The target is a TfoX/Sxy family protein from Paenibacillus sp.

Target sequence: MSYYDERIGAPLRDAVDRLVGDWDGVSRKRMFGCPCYSAGGKIFAIVMSDGLVLTKLPAAEAVRRGSPLPVAPFRTETKNVPSWSKFAVGPDDVAKLAAWIEEGYRAAVAETETGR

Starting minibinder: QFFASENDKELYLEIMRFLRKLIRDMLLLGGEPSEELREFIRRLEKFLEMVEEAEREASEEDDEEYKDEFYILGIAQAEELIKELEEILKSSQ

In silico complex, binder last:
Amino acid sequence: MSYYDERIGAPLRDAVDRLVGDWDGVSRKRMFGCPCYSAGGKIFAIVMSDGLVLTKLPAAEAVRRGSPLPVAPFRTETKNVPSWSKFAVGPDDVAKLAAWIEEGYRAAVAETETGR
Amino acid sequence: QFFASENDKELYLEIMRFLRKLIRDMLLLGGEPSEELREFIRRLEKFLEMVEEAEREASEEDDEEYKDEFYILGIAQAEELIKELEEILKSSQ
């Protein structure tokens, strides 16, 4: 598991659980090993061993708005995913992203309501 | 170098076809693979089992955005396995 190793990533996953676990309609599932958080079937956050990916926040927007933490587009060997923001964040710093994570949650909820 | 597709779904399918052929070819090879290569083969087998489960679960989803995350994460994980294999093969030269 190169993107998420349970031993390394579980503290970050647990910190995100504590933040979003009480939000209405939030669920967590593994997708290709990574913990993914969704509302109404729309993913808004993905935990990796070395950071948190917000899938409803384009990286250019995070930069433009002044991210509180280092942020970049999610990247793979062959793809740059500018619609996803990857934050270099550890378990003790998740609270610094709380508003941005909640915005992703609200976007996922809004997409579910408009897609009905 | 892995040949990339412009469409995420097409790239995902291309990479998974490549990995499925790779594991078949590696299991048909005779001789004694190194311990490092045997560990890679086990990781590739487990990954492909996870792909089959993930594809089964995803076939019950109708959301286009959820499918984008599916393809992107699948590609990302597959690429890391390919990179690992490249490093193993390079170190054996």

All structures and binding effects described here were predicted, and none was measured.

## Design 1: I75V+E80Q

Following I75V+E80Q, predicted binding was essentially unaltered, so the starting design remained the reference, the best so far. Both swaps lay in binder helix 3. Ile75 had only grazed target Thr78 and Lys79, and the shorter valine made no lasting contact. Gln80 leaned on target Tyr3, as Glu80 had.

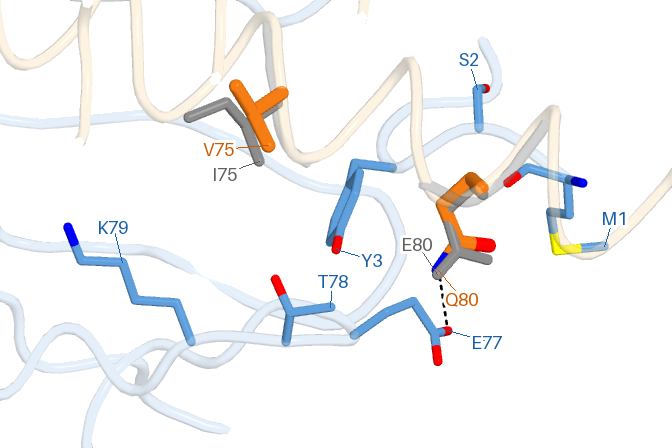
I75V+E80Q near target Tyr3, Thr78 and Lys79, with old side chains gray, new ones orange and target residues blue. Throughout, dashed lines are the polar contacts of just the one model drawn; the text counts only contacts that most of the models share.

## Design 2: E79N+E80F

The E79N+E80F variant's predicted affinity decreased. Binder Glu79 had hydrogen-bonded to the side chains of target Thr76 and Thr78 and the backbone of Glu77 and Thr78. The shorter, neutral asparagine kept hydrogen bonding only to Thr78. Binder Phe80 spread across target Met1, Ser2 and Tyr3. The lost hydrogen bonds may have outweighed this packing, though neither swap was tried alone.

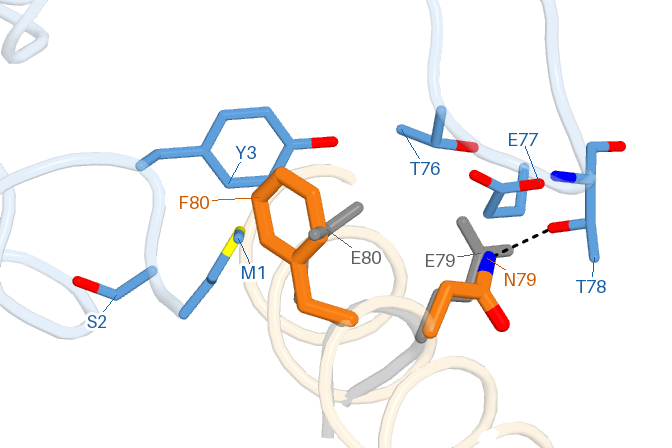
E79N+E80F beside target Tyr3, Thr76, Glu77 and Thr78.

## Design 3: F40Y

F40Y, compared with the reference, was predicted to preserve affinity. It added a hydroxyl in binder helix 2, where neither ring made steady contact with the target.

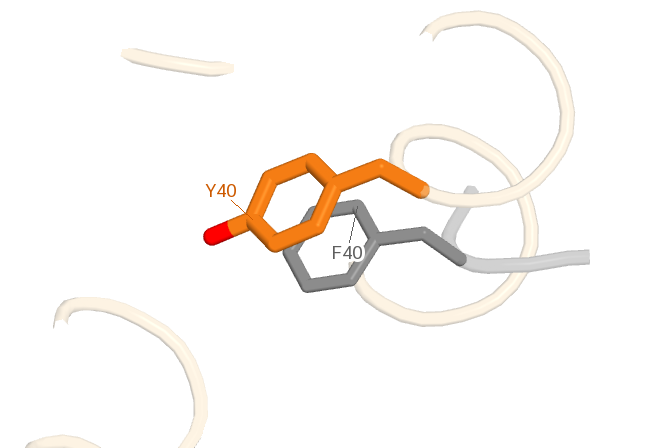
F40Y, with no target residue close enough to draw.

## Design 4: E65G

Modelled binding with E65G held. Glu65, in binder helix 3, had formed a salt bridge with target Lys56 while lying near the like-charged Glu111. Glycine merely brushed target Gly41 and Lys42. Removing an attraction and a repulsion together may have roughly cancelled out.

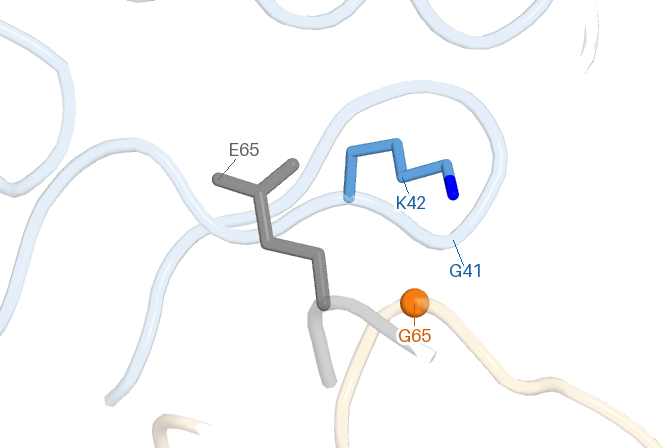
E65G near target Gly41 and Lys42, with the old binder laid onto the new pose.

## Design 5: E69A

The E69A variant was expected to bind as well as the reference. In binder helix 3, Glu69 had rested against target Ile43 and Trp84, whereas alanine touched Met31 and Trp84. The glutamate thus appeared dispensable.

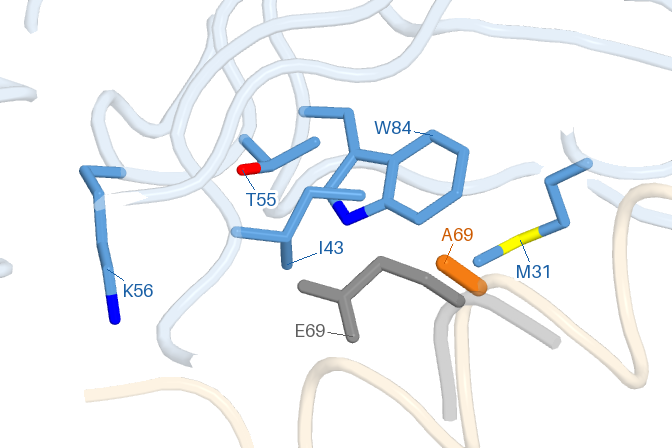
E69A among target Met31, Ile43 and Trp84.

## Design 6: D8N+E80K

Following D8N+E80K, predicted binding was enhanced, and this design became the reference. In binder helix 1, Asn8 replaced the aspartate's salt bridge to target Lys79 with a hydrogen bond. Binder Lys80 lay against target Ser2 as well as Tyr3.

Elsewhere, binder Glu65 paired with target Lys42, binder Leu73 reached target Trp84, and binder Gln77 hydrogen-bonded to the backbone of target Tyr3. Helix 3 may have seated better, but the credit could not be divided between the swaps.

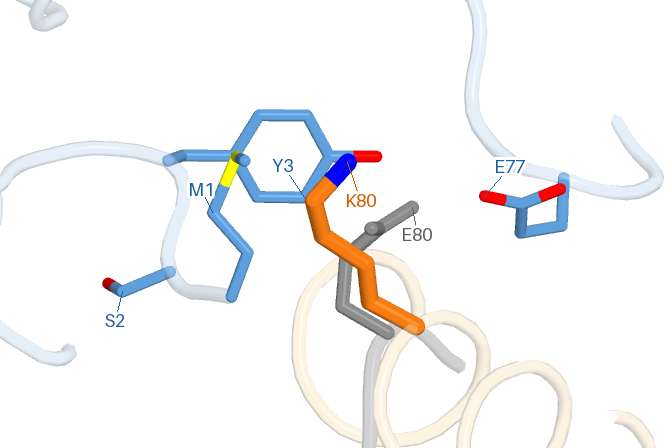
E80K beside target Met1, Ser2, Tyr3 and Glu77.

## Design 7: F40Y+D63S+F70I

The F40Y+D63S+F70I variant's predicted affinity increased, making it the new reference. Binder Tyr40 again made no steady contact. In the loop before helix 3, Ser63 gave up the aspartate's salt bridge to target Lys42. Within that helix, Ile70 packed against target Met31 and Phe32, as phenylalanine had.

Target Phe32 lost binder Tyr12 but gained Phe47, and binder Glu57 formed a salt bridge with target Lys29. The smaller isoleucine perhaps let helix 2 settle closer, although its effect was never isolated.

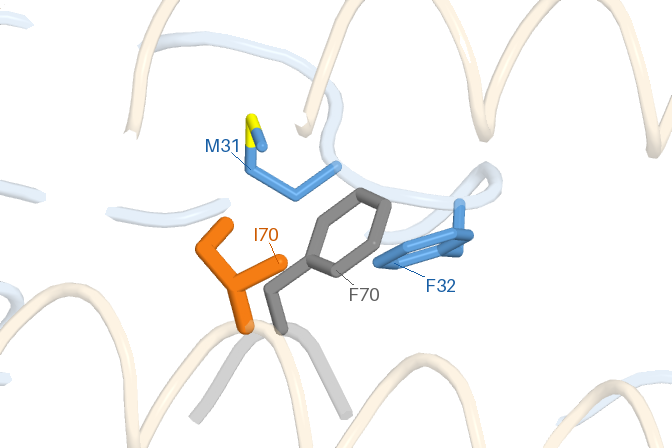
F70I against target Met31 and Phe32.

## Design 8: E79K+K83R

E79K+K83R, compared with the reference, was predicted to reduce affinity sharply. In binder helix 3, Arg83 kept the lysine's salt bridge to target Glu77. At binder position 79, however, lysine retained only the hydrogen bond to target Thr78. A carboxylate can accept hydrogen bonds from hydroxyls and backbone amides, while lysine's amino group only donates them, which made E79K the likelier cause.

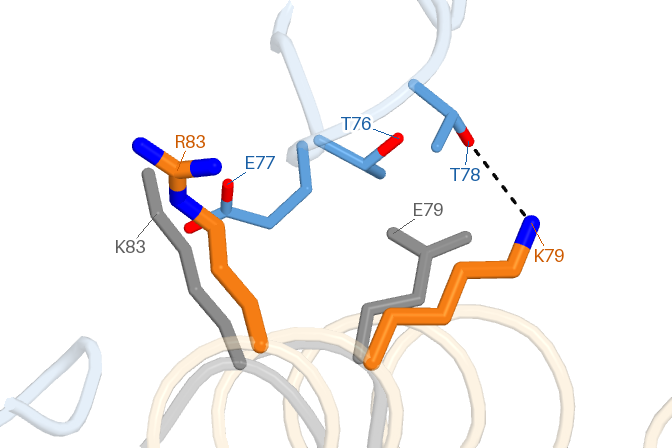
E79K+K83R facing target Thr76, Glu77 and Thr78.

## Design 9: S63P+E69W

Modelled binding with S63P+E69W worsened greatly. Proline removed binder Ser63's faint contact with target Lys42. In this reference, binder Glu69 had a hydrogen bond to the backbone of target Ile43 and a salt bridge to Lys56. Tryptophan lost both while packing against Ile43, Thr55 and Trp84, and binder Leu73 left target Met31.

Since alanine had been tolerated at position 69, bulk seemed a likelier problem than the lost polar contacts. Proline may also have strained the loop.

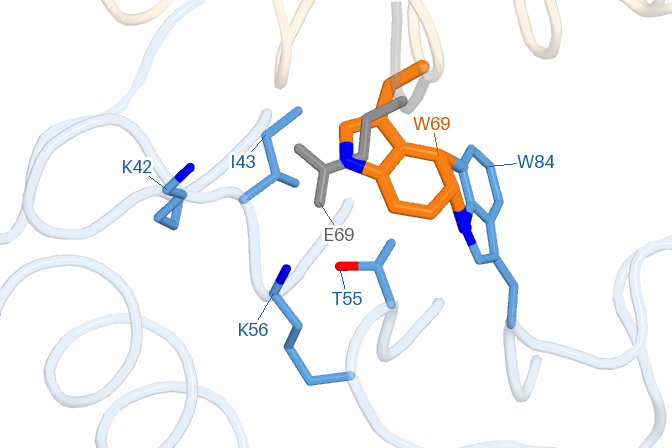
E69W among target Ile43, Thr55, Lys56 and Trp84.

## Design 10: E69Q

The E69Q variant was expected to bind more tightly than the reference, and replaced it. Binder Gln69 kept the hydrogen bond to target Ile43's backbone and the packing against Ile43 and Trp84, but lost the salt bridge to Lys56.

A neutral amide is probably easier to bury beside these hydrophobic residues than a carboxylate. Alanine had also removed the charge, but could not make the hydrogen bond, which may explain why it brought no gain.

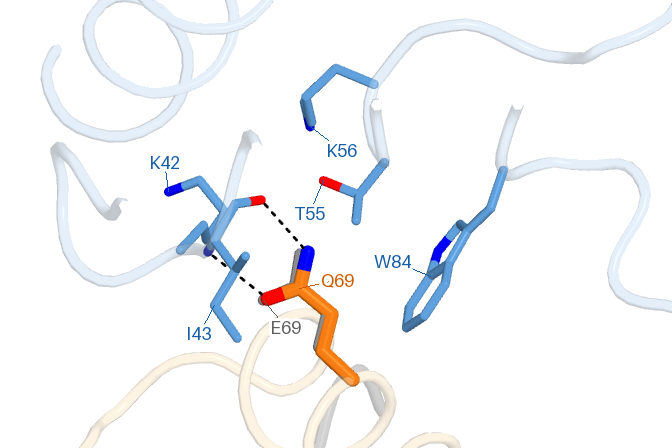
E69Q beside target Ile43, Lys56 and Trp84.

## Design 11: E65Q+Q77W

Following E65Q+Q77W, predicted binding was reduced. Binder Gln65 exchanged the salt bridge and nearby repulsion for hydrogen bonds to target Lys56 and Glu111. Further along helix 3, Trp77 touched target Ser2, Tyr3 and Phe32 but lost the glutamine's hydrogen bond to the Phe32 backbone. Because position 65 had tolerated even glycine, Q77W was the stronger suspect.

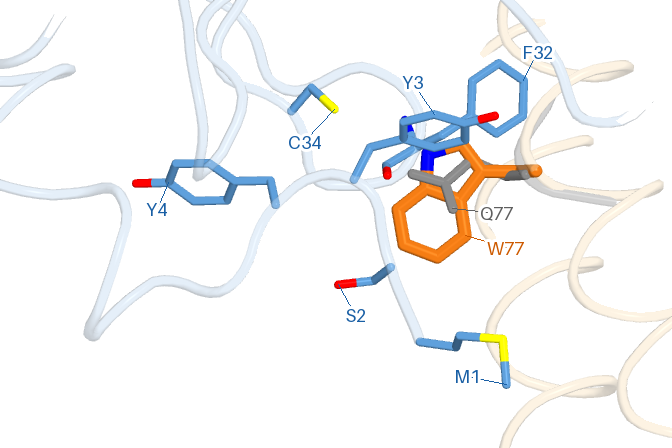
Q77W near target Ser2, Tyr3 and Phe32.

## Design 12: E6L

The E6L variant's predicted affinity was maintained. Glu6, in the binder's N-terminal loop, had scarcely reached target Lys79, and leucine found no steady partner. There was apparently little to lose here.

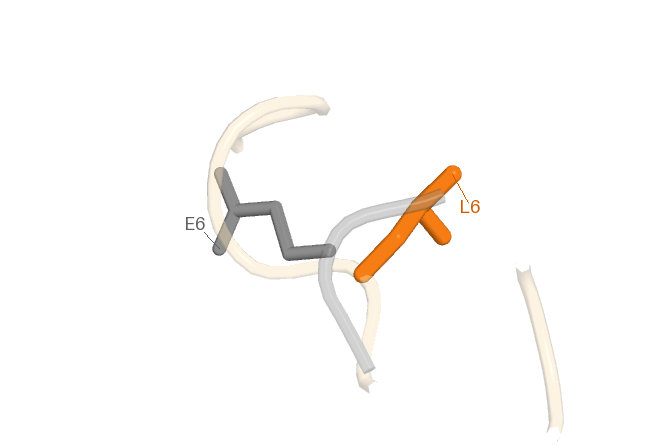
E6L, with no target residue close enough to draw.

## Design 13: L73R

L73R, compared with the reference, was predicted to reduce affinity severely. Leu73, in binder helix 3, had nestled among target Met31, Phe32, Ile46 and Trp84. Arginine kept the last three, reached Cys34 and hydrogen-bonded to the Met31 backbone. Its charge, however, entered a hydrophobic pocket with no acidic partner, and the cost of shedding water probably exceeded any gain from new contacts.

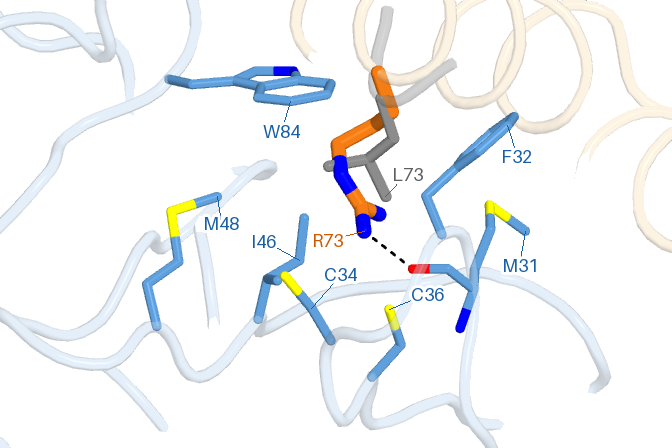
L73R among target Met31, Phe32, Cys34, Ile46 and Trp84.

## Design 14: K83R

Modelled binding with K83R held. Binder Arg83 preserved the salt bridge to target Glu77 and added some packing against it. Either positive side chain served, supporting the inference that E79K had caused the loss in design 8.

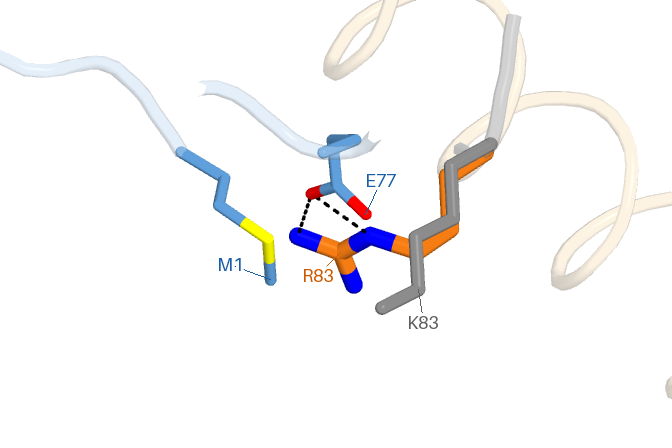
K83R near target Met1 and Glu77.

## Design 15: A4P

The A4P variant was expected to bind as well as the reference. Proline restricts the backbone, but in the binder's N-terminal loop neither it nor alanine steadily touched the target.

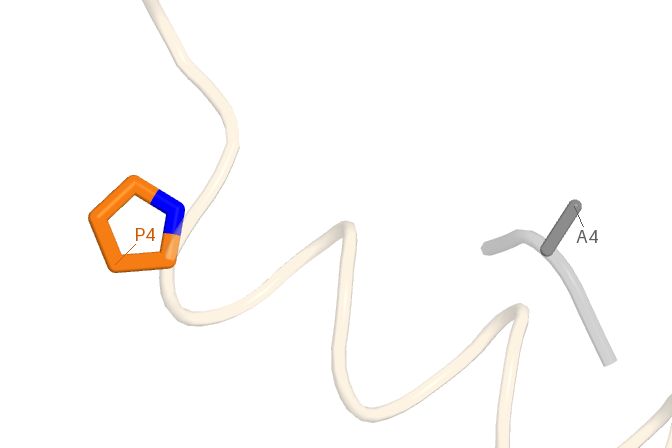
A4P, with the old binder laid onto the new pose and no target residue close enough to draw.

## Design 16: M50L

Following M50L, predicted binding was unaltered. In binder helix 2, leucine packed against target Phe32 just as methionine had, suggesting that either medium-sized hydrophobic side chain could cover the ring.

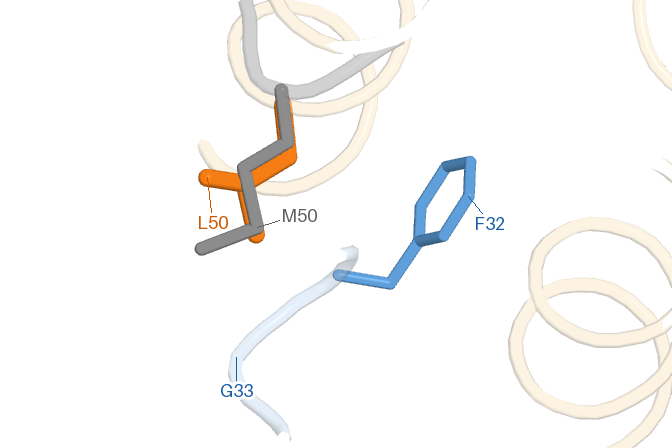
M50L beside target Phe32 and Gly33.

## Design 17: I70R

The I70R variant's predicted affinity was maintained. Binder Arg70 kept the isoleucine's contacts with target Met31 and Phe32, while Phe32 traded binder Val51 for Tyr12. Unlike at position 73, arginine could perhaps pack with its hydrocarbon stem and leave its charge in water.

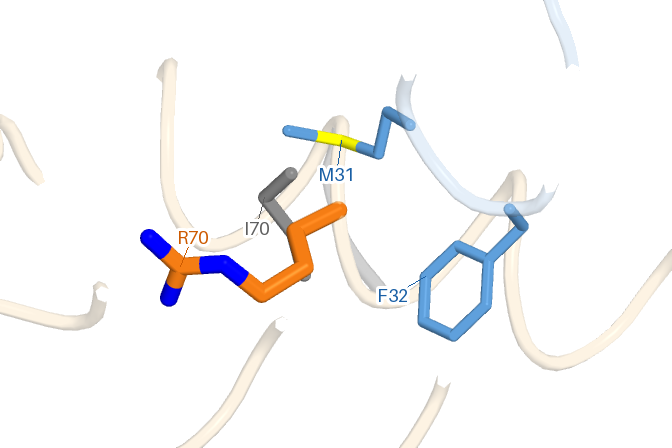
I70R against target Met31 and Phe32.

## The resulting binder

The best was design 10, carrying D8N+F40Y+D63S+E69Q+F70I+E80K. It was predicted to bind far better than the starting design, with a confidently modelled interface.

Final sequence: QFFASENNKELYLEIMRFLRKLIRDMLLLGGEPSEELREYIRRLEKFLEMVEEAEREASEEDSEEYKDQIYILGIAQAEKLIKELEEILKSSQ

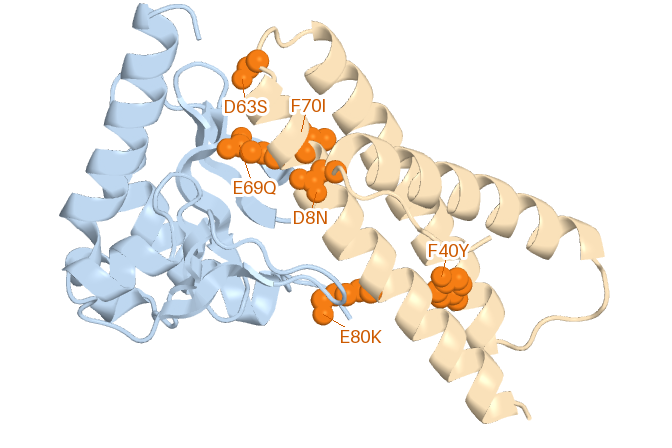
The final complex, with the target pale blue, the binder pale orange and side chains that differ from the start as orange spheres.

The predictions favored a hydrophobic center carried by binder helix 3. Leu73 filled the pocket formed by target Met31, Phe32, Ile46 and Trp84, while binder Ile72 and Ala76 packed near target Phe74. Binder Ile70 and helix 2 residues Phe47, Met50, Val51 and Ala54 surrounded target Phe32, with some latitude at positions 50 and 70.

Around that center, they favored well-fitted polar side chains on the binder: neutral Gln69 at the backbone of target Ile43, Gln77 at the backbone of target Phe32, acidic Glu79 at the target loop from Thr76 to Thr78, and lysine or arginine at position 83 opposite target Glu77. Binder Asn8, Ser63 and Lys80 belonged to improved designs but were never tested singly, and swaps at 4, 6, 40 and 65 mattered little alone.

The changes the predictions argued against were placing arginine in the pocket at position 73, replacing Glu79 and, less certainly, putting tryptophan at 69 or 77.